An exposed stretch of β-sheet is hard to grip, especially when it and the neighbouring helix are studded with arginines and histidines. A binder has to complement the positive charge, satisfy polar groups that would otherwise bond to water, and still find something to pack against. This was the problem posed by a site on the HPF/RaiA family ribosome-associated protein from Thermomonosporaceae.

Target sequence: MPHTTESPAPGVEESAPAAPPLTFTFNGEVQPGQVDWAREAFTRVLAHAHEPVLYVHATLTQHPVPAVSVRVDVNGRPVHAHARAASLHEAIGLTADRIAVRLQRIARDWESRRGRHPRGVRRAD

Starting design, a helical minibinder of 75 residues: SEEFTEEEAEFLDDIIEDLRAHSPDFRRFARREARRGGSRRSRLRRALRFLRRNPKEMELYPKELREMLEERARR

Modelled complex:
């Protein structure tokens, strides 16, 4: 099903497979509602990735301050985000926003390479 | 080789944003340093310098990040 070669098949996301690679580590007491919030926030942001998301690991920390660290593997490319905040809920949101910004940057690189000239692929490497 | 890997630079960007949000000392420090202007590399090095001078802020980050920051500050 994936983008073998014709790749720009925009209707592909309708099958939005669950992202089974989202895993968590908890430091301190994390309530189930906070985990649900984190899962929803990260799933929403990762749905906008332009390349396969192979792995996602989130660490939710309550001490010494509320903090979140997320590592994402986007088709072999590591993407990382971290945030501290006054609450875990806020740190989750900030971390999701930071991932989104990085995915947008990666998408622009991807589009620029595709739309520019085939230099990096065909000529010199 | 380059001074910061892409991953390290992204971590430092996050730390800079968090310091701006939570540290008045950092905001004053950054404003003073910004008079020189500077490259992205210069900005990241300034953040490291601030953290070295302010161990109370360094201690707020997880051990993993502290170790990375200390290694880079040594160079």
């Amino acid at each position: 099903m994936p983008h073998t070669t014709e790749s720009p098949a925009p209707g592909v996301e309708e099958s939005a497979p669950a992202a089974p690679p989202l895993t968590f580590t908890f430091n301190g007491e994390v309530q189930p509602g906070q985990v649900d919030w984190a899962r929803e926030a990260f799933t929403r942001v990762l749905a906008h990735a332009h390349e396969p998301v192979l792995y996602v690991h989130a660490t939710l920390t309550q001490h010494p301050v509320p903090a979140v660290s997320v590592r994402v593997d986007v088709n072999g490319r590591p993407v990382h985000a971290h945030a501290r905040a006054a609450s875990l809920h806020e740190a989750i949101g900030l971390t999701a926003d930071r991932i989104a910004v990085r995915l947008q940057r990666i998408a622009r690189d991807w589009e620029s390479r595709r739309g520019r000239h085939p230099r990096g692929v065909r000529r010199a490497d | 080789s380059e001074e910061f890997t892409e991953e390290e630079a992204e971590f430092l960007d996050d730390i800079i944003e968090d310091l701006r949000a939570h540290s008045p000392d950092f905001r004053r420090f950054a404003r003073r340093e910004a008079r020189r202007g500077g490259s992205r590399r210069s900005r990241l090095r300034r953040a490291l310098r601030f953290l070295r001078r302010n161990p109370k802020e360094m201690e707020l980050y997880p051990k993993e990040l502290r170790e990375m920051l200390e290694e880079r500050a040594r160079r």

All structures and binding outcomes here were computed, the outcomes from predicted interface scores, and none was measured.

## Mutant 1: positions 10, 17 and 60

With isoleucine in place of Glu10, threonine in place of Glu17 and glutamine in place of Leu60, the binder was inferior to the starting design by the score. The glutamates had met the target's Arg102 and Arg98, respectively, and the leucine its Val65 and Arg84. No reliable pose emerged, perhaps because two negative charges had been removed opposite a basic surface.

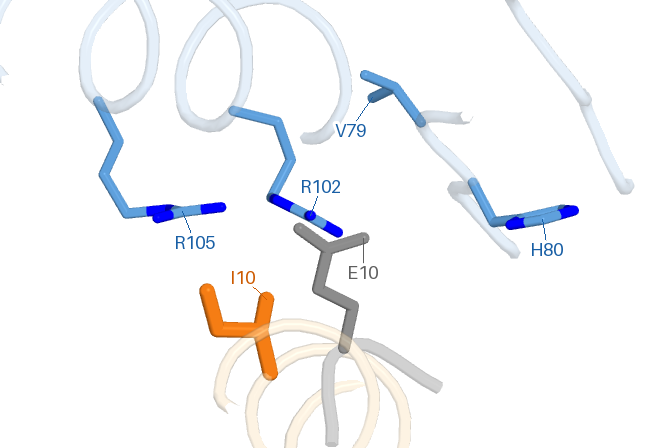
Isoleucine (orange) in place of Glu10 (gray), with the target's Val79, His80, Arg102 and Arg105 in blue. Only one of the repeated predictions is pictured each time, with dashes for its possible hydrogen bonds; the description keeps to bonds found in a majority of the models.

## Mutant 2: positions 26, 60 and 66

Tyrosine in place of Phe26 and isoleucine in place of both Leu60 and Arg66 left the score essentially unchanged, so the starting design stayed. Ile60 kept the leucine's contacts and added the target's Pro64, while the binder's Leu65 slipped off target His82. Positions 26 and 66 had no lasting contact before or after.

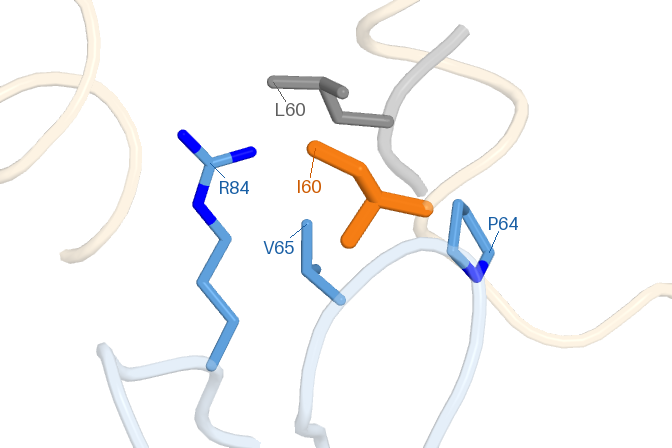
Isoleucine in place of Leu60, beside target Pro64, Val65 and Arg84.

## Mutant 3: positions 10, 11 and 65

Glutamine in place of Glu10, with tyrosine in place of both Phe11 and Leu65, proved superior by the score and gave the best design so far. Gln10 still lay against target Arg102, but its hydrogen bond now went to the backbone of target His80. Tyr11 gave up the phenylalanine's contact with target His82 and added a hydrogen bond to His80, while Tyr65 covered the target's Ser69 and His82. Side chains that both pack and hydrogen-bond probably suited this polar strand, though the three changes shared the credit.

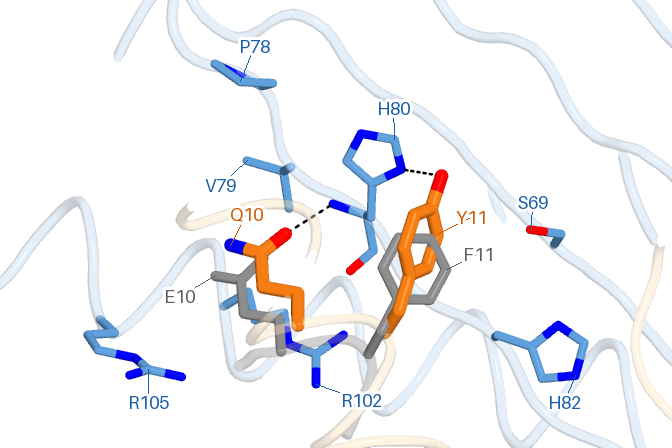
Glutamine in place of Glu10 and tyrosine in place of Phe11, near target His80, His82 and Arg102.

## Mutant 4: positions 11, 59 and 60

Serine in place of Tyr11, phenylalanine in place of Glu59 and arginine in place of Leu60 were together far inferior to mutant 3 by the score. The binder could not be placed with confidence. Serine was probably too small to cover target His80 as tyrosine had, and arginine put a positive charge where leucine had met the target's nonpolar Pro64 and Val65.

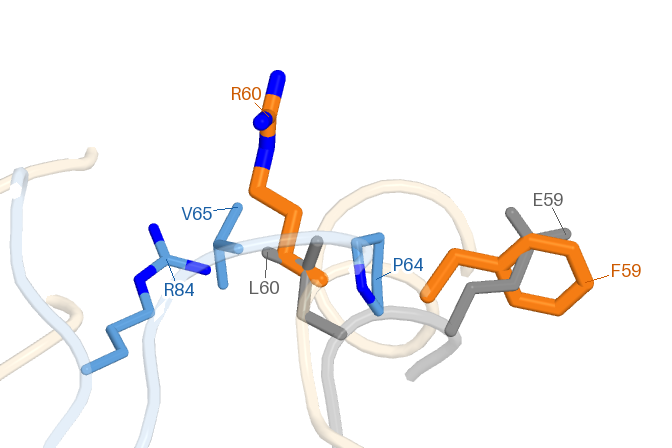
Arginine in place of Leu60 and phenylalanine in place of Glu59, with target Pro64, Val65 and Arg84.

## Mutant 5: positions 10, 18 and 65

This mutant carried phenylalanine in place of Gln10, asparagine in place of Asp18 and isoleucine in place of Tyr65, and was inferior by the score. Phe10 stayed against target Arg102 but lacked the glutamine's bond to the His80 backbone. Asn18 hydrogen-bonded to target His82 and Arg98, whereas aspartate had offered Arg98 a salt bridge and bonded to the Arg84 backbone. Ile65 lost the tyrosine's contacts altogether.

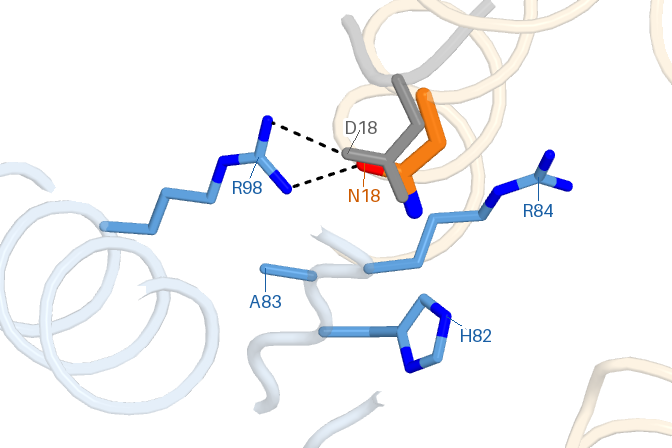
Asparagine in place of Asp18, among target His82, Ala83, Arg84 and Arg98.

## Mutant 6: positions 18, 38, 44 and 58

Isoleucine in place of Asp18, arginine in place of Gly38, lysine in place of Leu44 and leucine in place of Met58 made a design superior to mutant 3 by the score, and all four were carried forward. Of these, only Ile18 steadily touched the target, resting on His82 and Arg84 at the cost of the aspartate's salt bridge and hydrogen bond. Elsewhere, the binder's Glu6 paired with target Arg77, its Gln10 backbone bonded to Arg102, and its Tyr61 reached Arg84. Histidine rings and the hydrocarbon stems of arginines can accept nonpolar partners, which may explain the gain, but isoleucine was never tested alone.

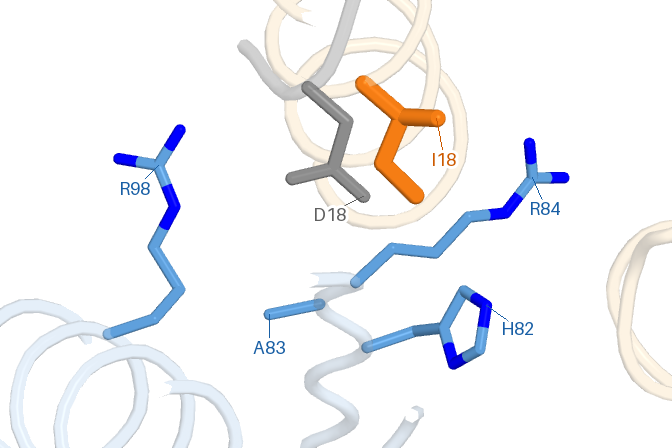
Isoleucine in place of Asp18, among target His82, Ala83, Arg84 and Arg98.

## Mutant 7: positions 10, 14 and 65

Methionine in place of Gln10, threonine in place of Asp14 and arginine in place of Tyr65 were far inferior to mutant 6 by the score. All three old residues had hydrogen-bonded to the target's strand backbone, and Asp14 had also bridged target Arg98 and Arg102. No dependable pose remained, plausibly because those bonds were disturbed and the binder's face became more positive.

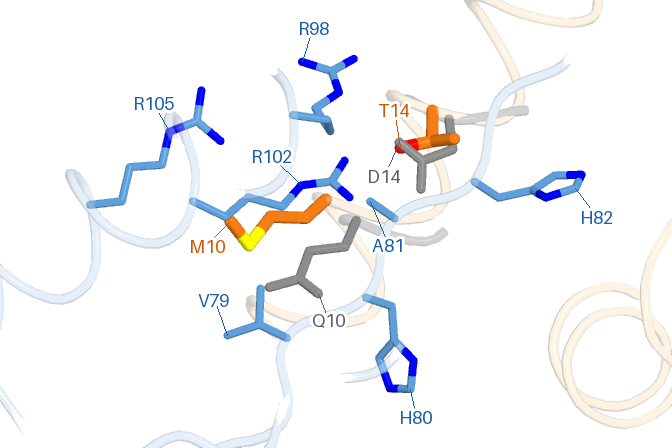
Threonine in place of Asp14 and methionine in place of Gln10, overlaid on the earlier pose near target His80, His82, Arg98 and Arg102.

## Mutant 8: positions 10, 11, 13 and 61

Next came tyrosine in place of Gln10, histidine in place of Tyr11, glutamate in place of Asp13 and tryptophan in place of Tyr61. By the score, the result was far inferior. Gln10 and Tyr11 had both bonded to target His80, Asp13 had only grazed Arg102, and Tyr61 had leaned on Arg84. The new rings may have fitted poorly, but the pose was too uncertain to tell.

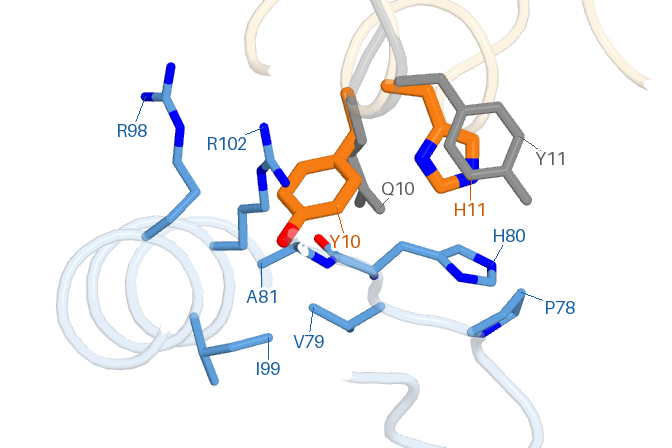
Tyrosine in place of Gln10 and histidine in place of Tyr11, overlaid on the earlier pose near target His80 and Arg102.

## Mutant 9: positions 35 and 48

Serine in place of Arg35 and isoleucine in place of Leu48 were superior by the score, making this the best design so far. Neither position had a steady target contact before or after, so direct contacts did not explain it. However, the binder's Tyr65 gained packing against target His80, and its Arg40 no longer sat close to target Arg105. A small structural adjustment or reduced charge repulsion may have helped.

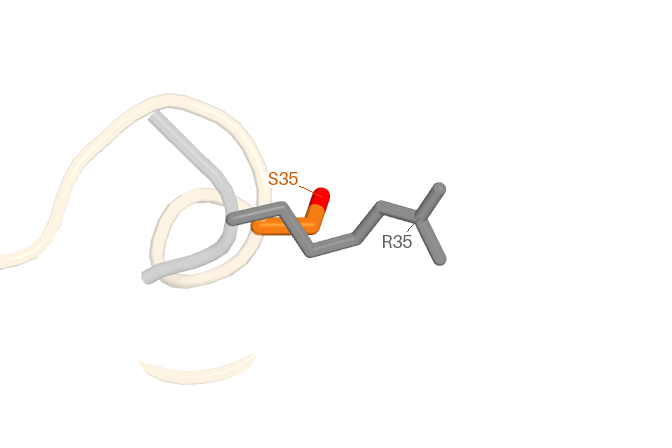
Serine in place of Arg35, with no target residue near enough to be drawn.

## Mutant 10: positions 22 and 52

With alanine in place of His22 and lysine in place of Arg52, the design was inferior to mutant 9 by the score. His22 had lain against target Arg84 and hydrogen-bonded to its backbone; alanine did neither. The binder's Tyr65 also lost target His80. Since position 52 made no steady contact, the missing histidine was the likelier cause.

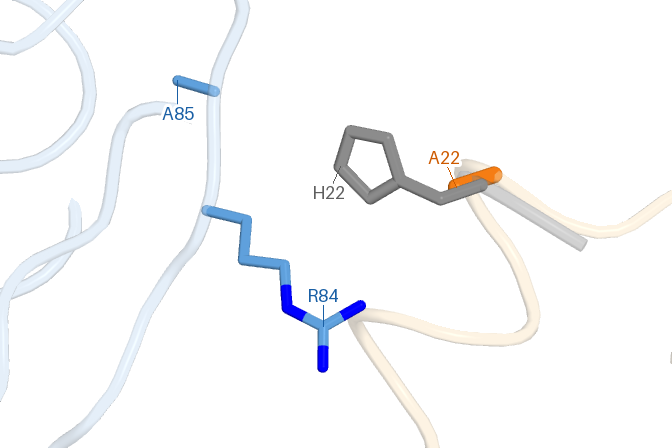
Alanine in place of His22, beside target Arg84 and Ala85.

## Mutant 11: positions 57, 60 and 62

Arginine in place of Glu57, histidine in place of Leu60 and methionine in place of Pro62 gave a far inferior score. No trustworthy pose was found. Glu57 had formed a salt bridge with target Arg84, so reversing its charge probably brought repulsion. The other changes risked the leucine's fit against target Pro64 and Arg84, and the rigid proline's against Ser69 and His82.

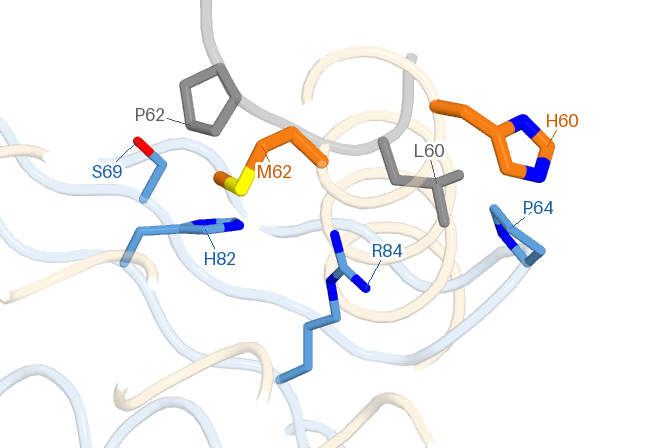
Methionine in place of Pro62 and histidine in place of Leu60, overlaid on the earlier pose near target Pro64, Ser69, His82 and Arg84.

## Mutant 12: positions 6, 7, 18 and 60

A mutant with asparagine in place of Glu6, arginine in place of Glu7, leucine in place of Ile18 and isoleucine in place of Leu60 was far inferior by the score. Its placement was uncertain. Glu6 had paired with target Arg77, and Glu7 had bonded to His80. Ile60 had been tolerated in mutant 2, which pointed toward the added positive charge or the altered branching at position 18.

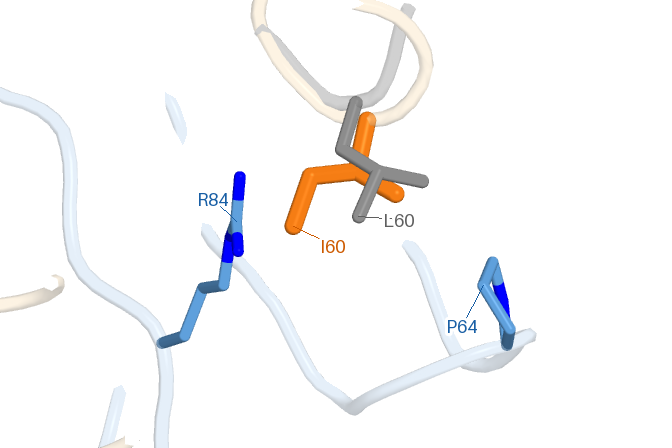
Isoleucine in place of Leu60, overlaid on the earlier pose beside target Pro64 and Arg84.

## Mutant 13: positions 10, 11 and 14

Glutamate in place of Gln10, glutamine in place of Tyr11 and threonine in place of Asp14 left the binder far inferior by the score, without a reliable pose. The old trio had held the target's strand from His80 to His82. Restoring an acid at position 10 apparently could not offset losing both the aromatic ring and the aspartate's salt bridges.

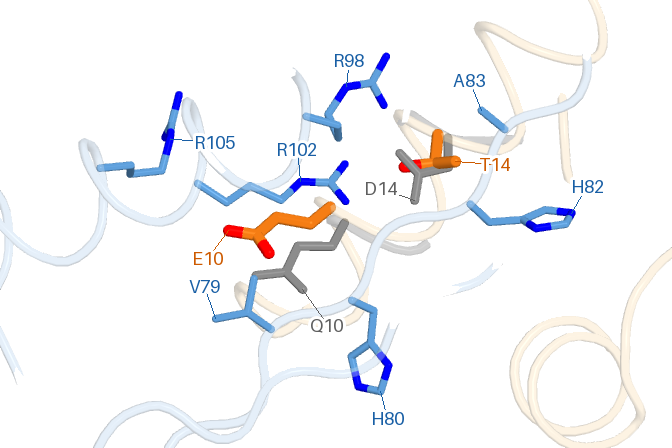
Threonine in place of Asp14 and glutamate in place of Gln10, overlaid on the earlier pose near target His80, His82, Arg98 and Arg102.

## Mutant 14: positions 22 and 26

Alanine in place of His22, now with tyrosine in place of Phe26, was inferior by the score. Position 22 again let go of target Arg84, while the binder's Ile18 lost target Ala83 and its Tyr65 lost His80. Tyr26 made no lasting contact. Two setbacks with different companion changes strengthened the case for histidine.

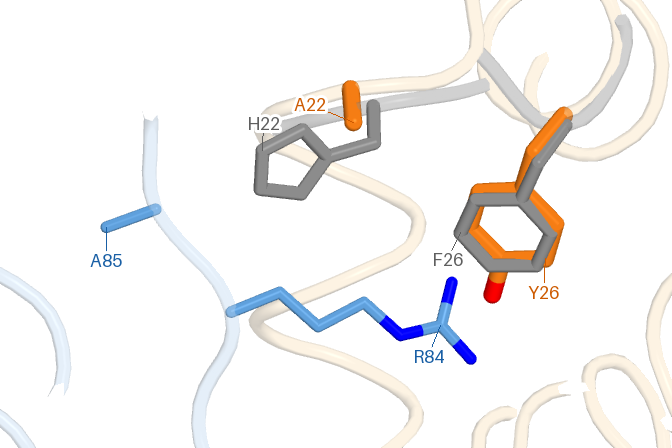
Alanine in place of His22 and tyrosine in place of Phe26, with target Arg84 and Ala85.

## Mutant 15: positions 6, 14, 60 and 61

Lysine in place of both Glu6 and Leu60, glutamine in place of Asp14 and phenylalanine in place of Tyr61 produced a far inferior score. The complex could not be modelled confidently. The acids that had paired with target Arg77, Arg98 and Arg102 were gone and two positive charges had arrived, so charge mismatch was a likely cause.

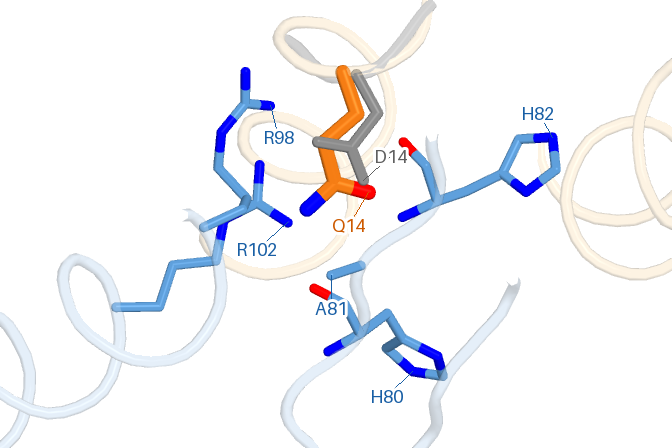
Glutamine in place of Asp14, overlaid on the earlier pose near target His82, Arg98 and Arg102.

## Mutant 16: positions 11, 17, 18 and 57

Combining histidine in place of Tyr11, leucine in place of both Glu17 and Ile18, and serine in place of Glu57 was far inferior by the score. Glu17 had only brushed target Arg98, but Tyr11 had bonded to His80, Ile18 had spanned His82 to Arg84, and Glu57 had paired with Arg84. With no dependable pose, the loss could not be traced to one change.

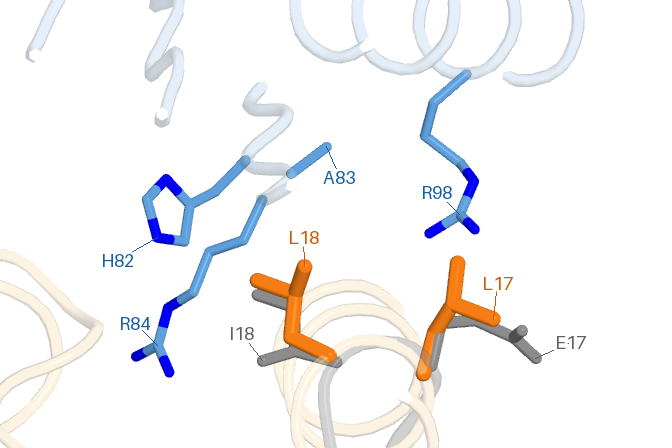
Leucine in place of both Ile18 and Glu17, overlaid on the earlier pose near target His82, Ala83, Arg84 and Arg98.

## Mutant 17: positions 57 and 65

With glutamine in place of Glu57 and threonine in place of Tyr65, the binder was far inferior by the score and had no convincing placement. Glutamine kept the glutamate's size but lacked the charge for a salt bridge to target Arg84. Threonine was probably too short to cover target His80 and His82 as the tyrosine ring had.

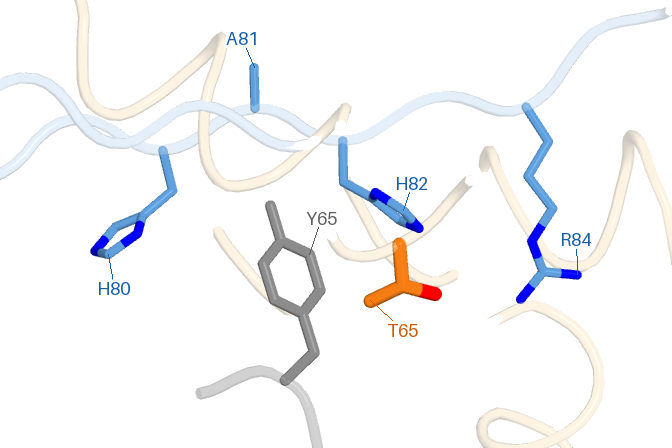
Threonine in place of Tyr65, overlaid on the earlier pose near target His80, His82 and Arg84.

## Mutant 18: positions 10 and 62

Asparagine in place of Gln10 and isoleucine in place of Pro62 proved far inferior by the score. The shorter amide may have failed to reach the backbone of target His80, and removing proline may have loosened the binder loop that met target Ser69 and His82. No reliable pose was available to test either idea.

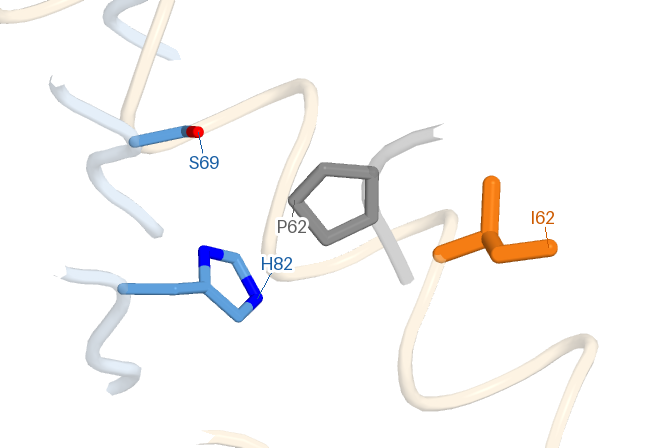
Isoleucine in place of Pro62, overlaid on the earlier pose beside target Ser69 and His82.

## What the predictions favored

Mutant 9 was the best overall, far superior to the starting design by the score and with a confidently predicted interface. It combined the changes from mutants 3, 6 and 9.

Final sequence: SEEFTEEEAQYLDDIIEILRAHSPDFRRFARREASRGRSRRSRKRRAIRFLRRNPKELELYPKEYREMLEERARR

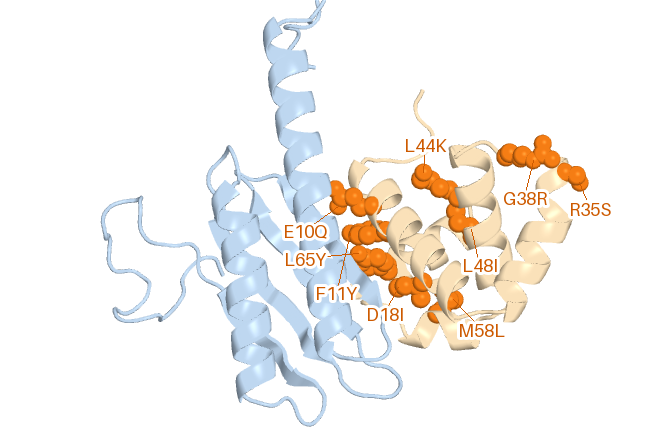
The final complex, with the target pale blue, the binder pale orange and side chains that differ from the start as orange spheres.

The predictions favored a binder that answered the target's arginines with well-placed acids: Glu6 for Arg77, Asp14 for Arg98 and Arg102, and Glu57 for Arg84. They also favored polar side chains along the first helix that could bond to the target's strand backbone, with Gln10, Asp14 and His22 meeting His80, His82 and Arg84, respectively.

Around these bonds, the preferred design packed closely. Its Tyr11 and Tyr65 covered the target histidines, and its Glu7 added a hydrogen bond to His80. Nonpolar Ile18 and Leu60 joined aromatic Tyr61 around target Arg84, while the binder's Pro62 rested on target Ser69 and His82. Not every salt bridge was needed, since the best design did without those first made at positions 17 and 18.

The predictions disfavored new positive charges on the contact face, loss of the acids at positions 14 and 57, and smaller side chains at positions 11, 22 and 65. Because every mutant carried several changes, these preferences remained inferences from combinations.